The target is stage VI sporulation protein F from Eubacteriales, or possibly one domain of it. Its binding site is largely helical and rich in methionine and other aliphatic residues, bordered by loops and polar side chains.

Target sequence: MEFNTQDMNRMSQIARQMQGKSEDEVVRELARMIRSGEGGLTPAKAEQMLRTVLPMLNNEQRRKIQKLIRELQ

Starting minibinder, 89 residues: MKKKKLTKEEKRIEKIFVAFVLQVAEADEAFLKDPEEQKKNFLLYIKIILLIFGDEDGEEKFQSDSFKNLLQNLYKLQKKIIKKYKKKQ

Computed backbone of the complex, before any changes:
């Protein structure tokens, strides 16, 4: 059991905190997390992953992801 | 008695999540072997999904109970994909 109750509570708290933040704050926080290695991906890998899912998104969702990609560069 | 079924939005979230996991599982042997990397990736993917599907109106798309169920389903899906790719090796 690799995801226990504490992991689930932590993720619920993170979701609540993100709902209180602006889009730009969330984008900057994600970019920082990726650069620091906290997500387990390099910025180059993360950009590749994000670009692959762009066709699955609507225009507003794509704009958000493109903003994140720009912050990774 | 309430029974929760995946909404159309939650099904879209699953598809995007699977796309994230597959790209790493296909290319990254360390991801397949290391539970800590798997947790790091999972947290990152969930935060990205929250960005994609979040909005400012506060309509609890990710309300505590519903969100926990979604997370459990996604975590199980990640484990399933990892097992599948380990078998191919």
């Amino acid at each position: 059991m690799e995801f226990n109750t504490q992991d689930m509570n932590r993720m619920s708290q993170i979701a609540r905190q993100m709902q209180g933040k602006s889009e730009d704050e969330v984008v900057r926080e994600l970019a920082r997390m990726i650069r620091s290695g906290e997500g387990g991906l390099t910025p180059a890998k993360a950009e590749q992953m994000l670009r692959t899912v762009l066709p699955m998104l609507n225009n507003e969702q794509r704009r958000k992801i493109q903003k994140l990609i720009r912050e990774l560069q | 008695m309430k029974k929760k079924k995946l909404t159309k939005e939650e099904k879209r979230i699953e598809k995007i999540f699977v796309a994230f996991v597959l790209q790493v599982a296909e290319a990254d042997e360390a991801f397949l072997k290391d539970p800590e990397e798997q947790k790091k990736n999972f947290l990152l993917y969930i935060k990205i999904i929250l960005l994609i599907f979040g909005d400012e109106d506060g309509e609890e798309k990710f309300q505590s109970d519903s969100f926990k169920n979604l997370l459990q389903n996604l975590y199980k899906l990640q484990k399933k994909i990892i097992k599948k790719y380990k078998k191919k090796q």

All structures and outcomes described here were computed, by assessing the interfaces of predicted complexes, and none was measured. Each variant carried replacements in the binder and was compared with the reference, the best design up to that point, initially the starting sequence.

## Positions 20 and 75

Phe20→Leu with Tyr75→Leu left predicted binding essentially unchanged. In helix 1, Leu20 covered target Met49 and Val53 as phenylalanine had. In helix 5, Leu75 kept target Phe3 but lost Glu2. Neither aromatic ring appeared essential.

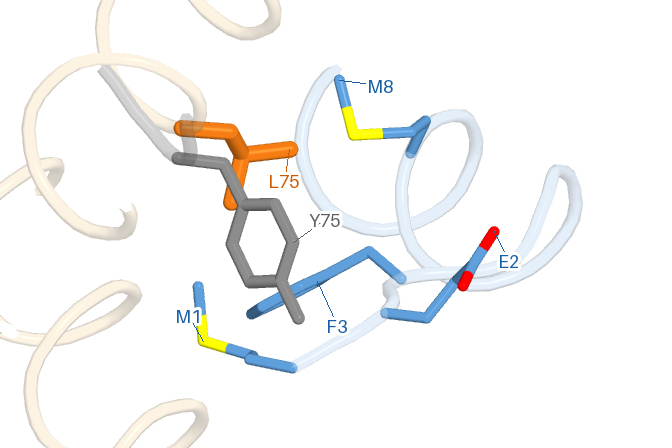
Tyr75→Leu near target Met1, Glu2, Phe3 and Met8, with the old side chain gray, the new one orange and target residues blue. Here and below, any dashes link polar atoms that lie close in one sampled model; the text follows the consensus of the predictions, so the two can differ.

## Positions 12 and 23

The variant combining Arg12→Phe and Gln23→Met underperformed severely in silico. Arg12 had hydrogen-bonded to target Gln61 and the Met56 backbone, whereas phenylalanine only rested against Met56. Met23 still contacted target Met49 and Thr52 but lacked glutamine's hydrogen bond to Thr52. Losing polar anchors from helix 1 was a plausible cause, although neither replacement was tested alone.

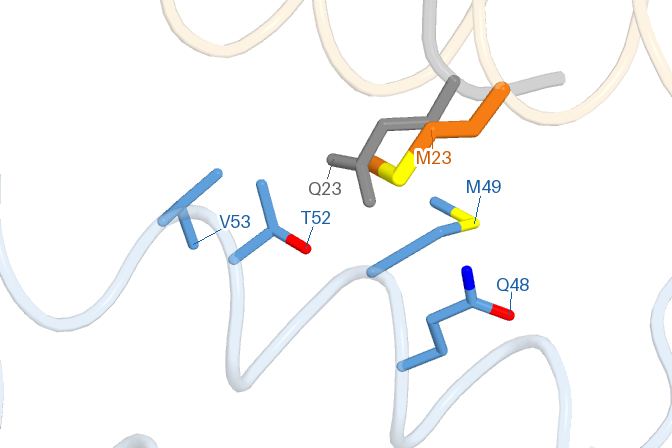
Gln23→Met beside target Gln48, Met49, Thr52 and Val53.

## Positions 62 and 79

Predicted affinity held steady with Phe62→Tyr and Lys79→Glu. Phe62, in helix 4, had grazed target Gln19, while tyrosine settled against Ala15. Lys79 had no stable partner, and glutamate merely brushed target Met1. Both positions seemed peripheral.

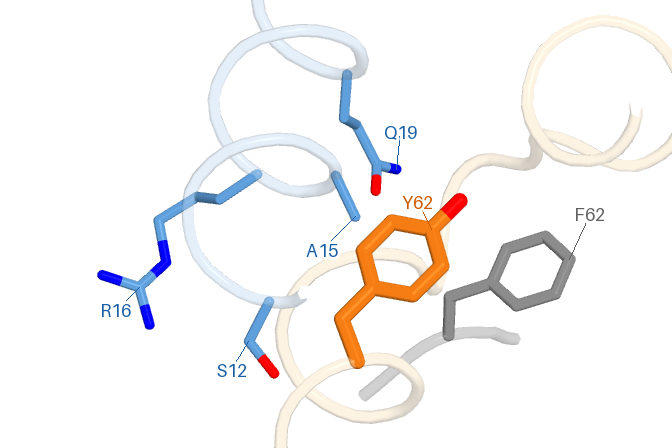
Phe62→Tyr near target Ser12, Ala15, Arg16 and Gln19.

## Positions 41 and 68

Asn41→Tyr and Lys68→His together scored level with the reference. In helix 3, tyrosine exchanged asparagine's hydrogen bond to the target Gly39 backbone for one to Gly40, and lay against Gly40 and Leu41. His68 preserved the contact with target Met8. Neighboring binder contacts were lost, perhaps offsetting the added packing.

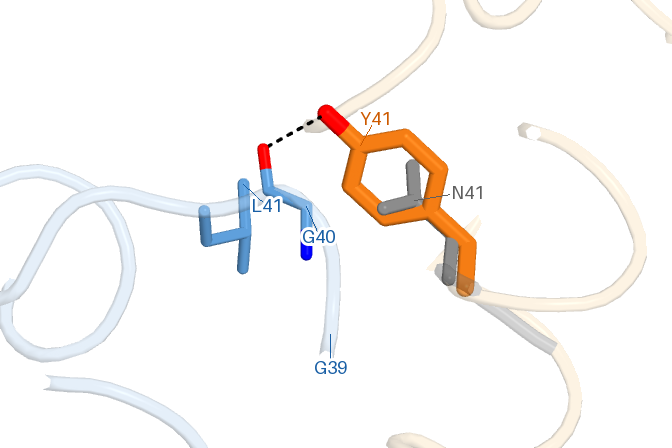
Asn41→Tyr at target Gly39, Gly40 and Leu41.

## Positions 44 and 54

Little changed in predicted binding after Leu44→Met and Gly54→Asp. Methionine, similarly hydrophobic, retained target Met33, Ile34 and Gly39 but not Leu41. In the loop after helix 3, Asp54 kept glycine's backbone hydrogen bond to target Lys64, and its carboxylate found no partner.

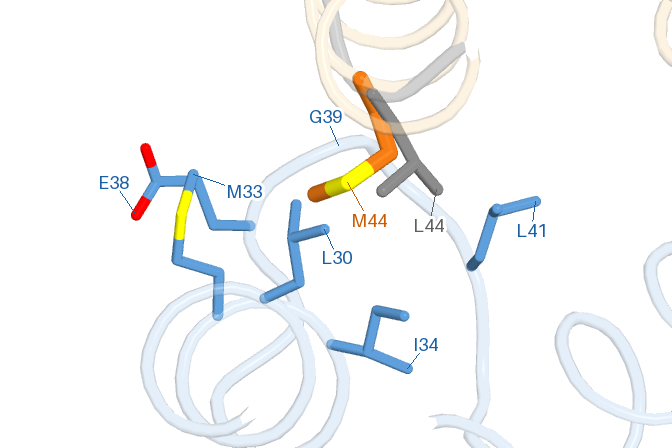
Leu44→Met among target Leu30, Met33, Ile34, Glu38, Gly39 and Leu41.

## Positions 12 and 79

With Arg12→Tyr and Lys79→Glu, predicted affinity was about the same. Unlike phenylalanine, tyrosine maintained the hydrogen bonds to target Gln61 and the Met56 backbone, while Glu79 made no lasting contact. This suggested that hydrogen bonding mattered more than positive charge at position 12.

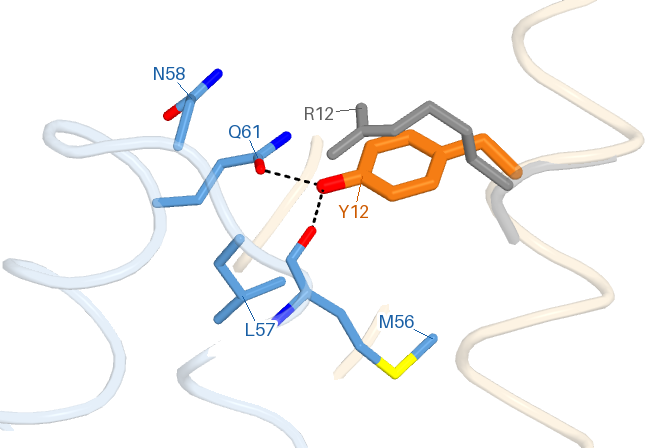
Arg12→Tyr beside target Met56, Leu57, Asn58 and Gln61.

## Positions 12 and 16

Pairing Arg12→Tyr with Ile16→Leu made no appreciable difference to the score. Tyr12 again reproduced arginine's hydrogen bonds. One helical turn away, Leu16 held target Met56 and Leu57 but released Val53, so this hydrophobic patch apparently tolerated different side-chain branching.

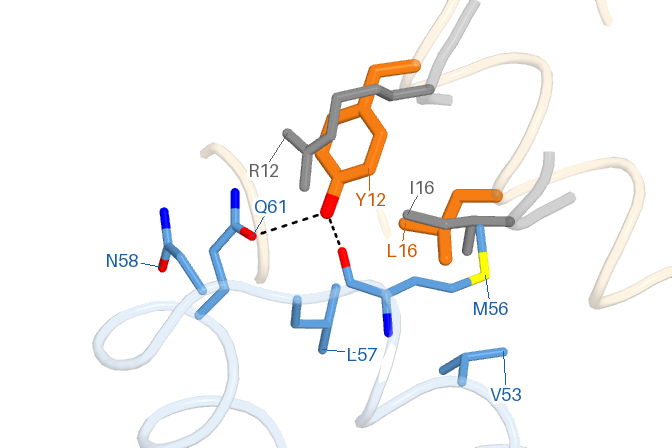
Arg12→Tyr and Ile16→Leu near target Val53, Met56, Leu57, Asn58 and Gln61.

## Positions 52 and 79

Ile52→Thr, accompanied by Lys79→Glu, matched the reference in silico. In helix 3, threonine, β-branched like isoleucine, preserved the contacts with target Leu57, Gln61 and Ile65 despite being smaller and more polar. Glu79 only skimmed target Met1.

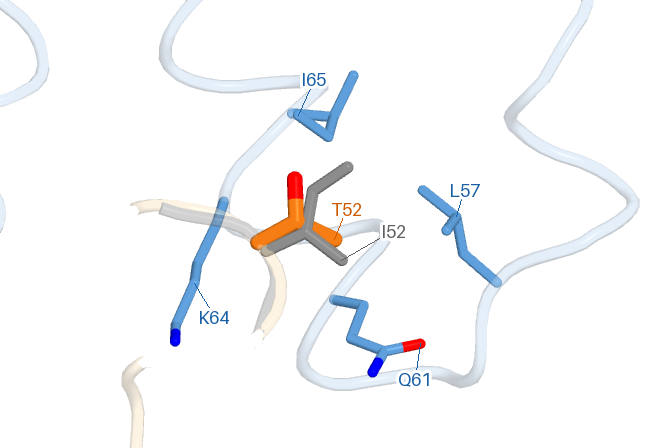
Ile52→Thr among target Leu57, Gln61, Lys64 and Ile65.

## Positions 43 and 67

Predicted binding was comparable after Leu43→Phe and Phe67→Leu. The bulkier Phe43, in helix 3, kept target Met11 but lost Met33. The smaller Leu67, in helix 5, kept target Ala15 but lost Ser12. Retaining a hydrophobic contact at each position may have sufficed.

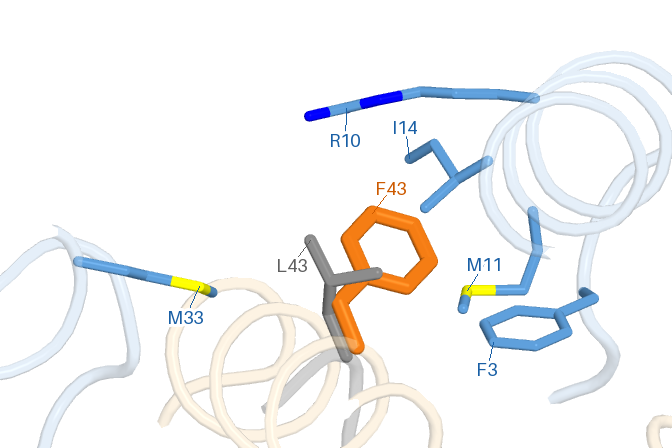
Leu43→Phe near target Phe3, Arg10, Met11, Ile14 and Met33.

## Positions 41 and 54

Asn41→Ala with Gly54→Asp was neutral by the score. Alanine could not form asparagine's hydrogen bond to the target Gly39 backbone, and binder Lys40 also disengaged from that loop, suggesting these contacts contributed little. Asp54 again bonded to target Lys64 only through its backbone.

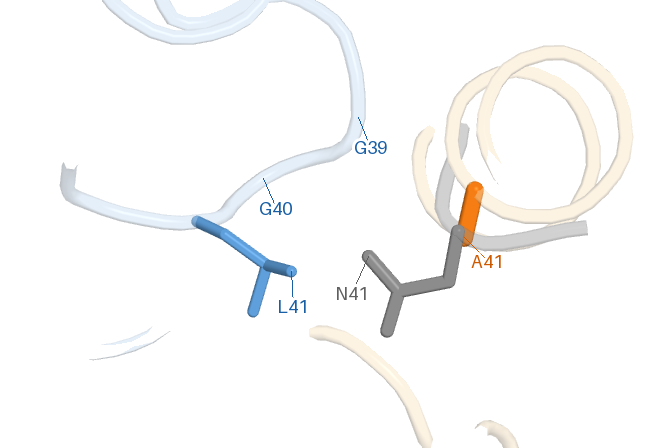
Asn41→Ala at target Gly39, Gly40 and Leu41.

## Positions 51 and 75

Introducing Leu51→Phe and Tyr75→Trp barely moved predicted affinity. In helix 3, Phe51 retained leucine's contacts with target Val26, Val27, Leu30 and Lys64 and also reached Glu23. Trp75 kept target Phe3 but lost Glu2. Larger rings were thus accommodated without evident benefit.

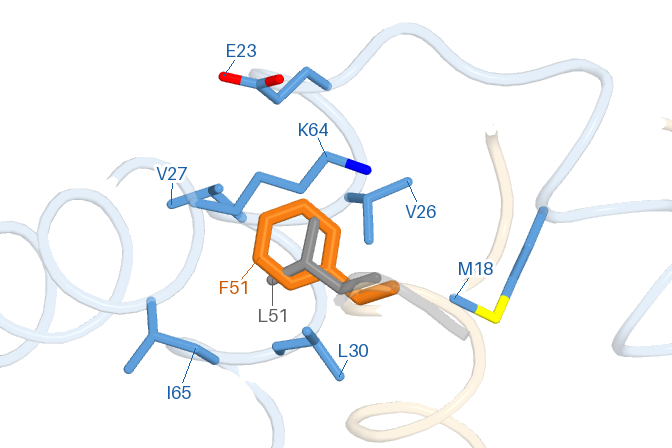
Leu51→Phe among target Met18, Glu23, Val26, Val27, Leu30, Lys64 and Ile65.

## Positions 42 and 53

Predicted affinity decreased sharply with Phe42→Leu and Phe53→His, both in helix 3. Leu42 still met target Phe3 and Met11, and His53, like phenylalanine, scarcely reached target Gln61, so the direct contacts did not explain the decline. Elsewhere, binder Phe20 lost target Val53 and binder Gln23 lost packing against Thr52, possibly reflecting a shift of helix 1.

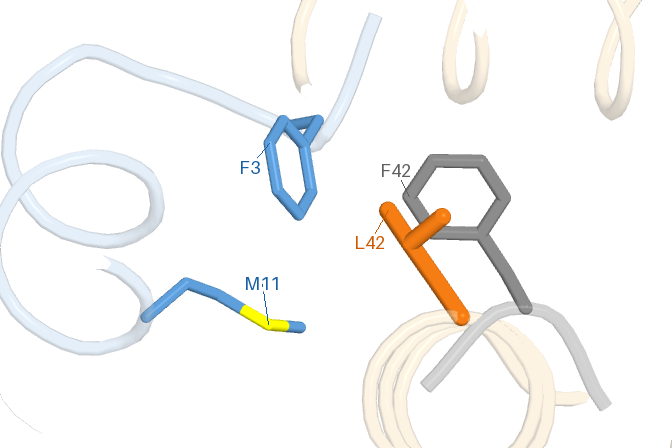
Phe42→Leu beside target Phe3 and Met11.

## Positions 16 and 71

The variant bearing Ile16→Val and Leu71→Gly was roughly equivalent in silico. Valine kept target Val53 and Met56 but fell short of Leu57. In helix 5, glycine gave up leucine's packing against target Met8 and Met11. Binder Phe67 moved onto Met11, which may have compensated.

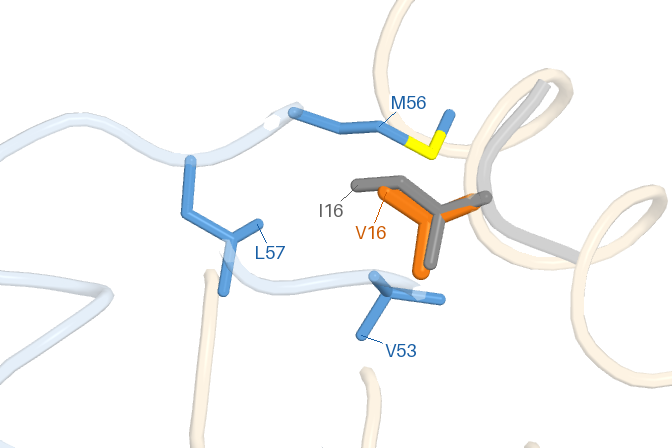
Ile16→Val near target Val53, Met56 and Leu57.

## Positions 53 and 68

Phe53→Ser and Lys68→Tyr produced no clear change in predicted binding. Serine abandoned the marginal contact with target Gln61, and Tyr68 lay against target Met8 as lysine and histidine had. Binder Arg12 lost its bond to the target Met56 backbone but kept Gln61, so that anchor tolerated partial loss.

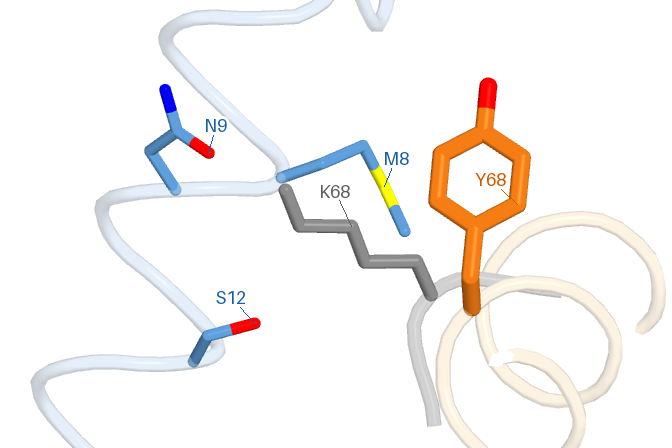
Lys68→Tyr near target Met8, Asn9 and Ser12.

## Positions 39 and 53

Under Lys39→Asp and Phe53→Trp, predicted affinity stayed close to that of the reference. The charge reversal in helix 3 removed a salt bridge to target Asp7, evidently a dispensable one. Trp53 had no persistent target contact. Tolerance of both serine and tryptophan here hinted that the earlier decline involved Leu42, or histidine specifically.

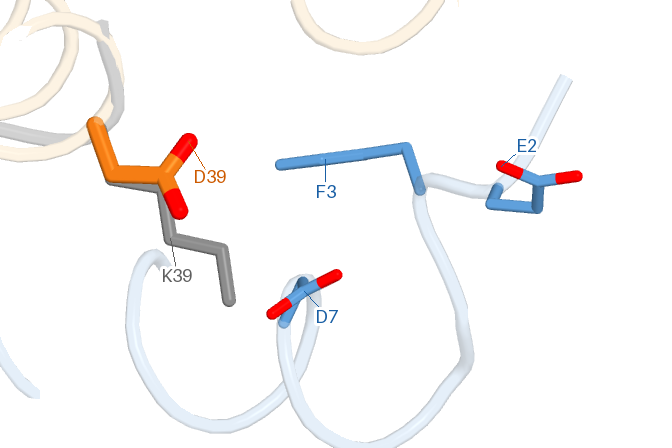
Lys39→Asp near target Glu2, Phe3 and Asp7.

## Positions 23 and 54

Gln23→Lys with Gly54→Lys increased predicted affinity. Lys23 lost the hydrogen bond to target Thr52 and lay against Gln48 and Met49, indicating that this bond was not indispensable. Lys54 kept the backbone bond to target Lys64, extended along Ser22, Glu23 and Val26, and hydrogen-bonded to the Met18 and Lys21 backbones.

A long side chain ending in an amine can reach backbone carbonyls that glycine and aspartate cannot, which plausibly helped, although the two replacements were not separated. Both were carried forward in the new reference.

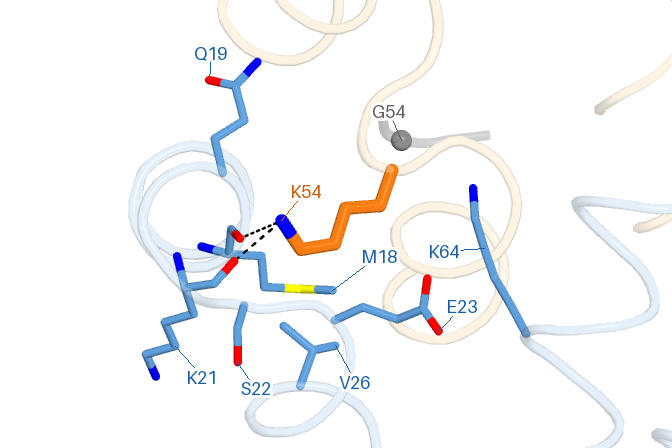
Gly54→Lys among target Met18, Gln19, Lys21, Ser22, Glu23, Val26 and Lys64.

## Positions 27 and 59

Ala27→Ile and Glu59→Met, added to the reference carrying both lysines, improved predicted binding. In helix 1, isoleucine replaced alanine's backbone hydrogen bond to target Lys45 with packing against Lys45 and Gln48, and the adjacent binder Asp28 gained a salt bridge to Lys45. In helix 4, Met59 largely surrendered glutamate's packing and backbone bond with target Gln19. The contacts pointed to the Lys45 region as the likelier source of the gain, without isolating it. Both replacements were retained.

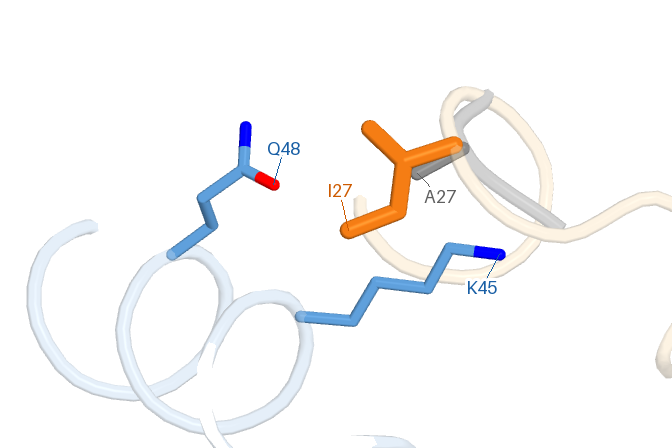
Ala27→Ile beside target Lys45 and Gln48.

## Requirements of the site

The best design combined Gln23→Lys, Ala27→Ile, Gly54→Lys and Glu59→Met. It was far superior to the start by the score, and its interface was predicted with confidence.

Final sequence: MKKKKLTKEEKRIEKIFVAFVLKVAEIDEAFLKDPEEQKKNFLLYIKIILLIFKDEDGMEKFQSDSFKNLLQNLYKLQKKIIKKYKKKQ

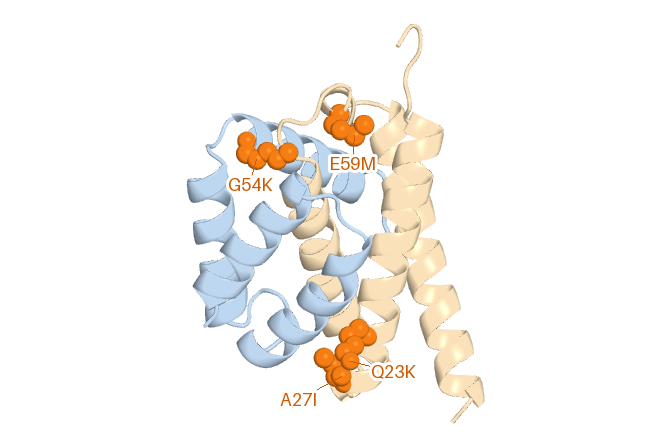
The final complex, with the target pale blue, the binder pale orange and side chains differing from the start as orange spheres.

The predictions favored a broad hydrophobic core. Binder positions 16 and 20 covered target Met49, Val53 and Leu57, while 43, 44, 48, 51 and 52 engaged the surface including Met11, Val26, Leu30, Met33, Leu50 and Ile65. Where tested, these positions accepted other mostly nonpolar side chains without improvement.

At the rim, the predictions favored a hydrogen-bond donor such as arginine or tyrosine at position 12, and lysine at 54 reaching the target backbone near Lys21, alongside lysine at 23. They also favored isoleucine at 27, with Asp28 pairing with target Lys45, in a design carrying Met59. Positions 39, 41, 68 and 79 appeared permissive. The changes to avoid, on this computed evidence, were making positions 12 and 23 both nonpolar and combining Leu42 with His53.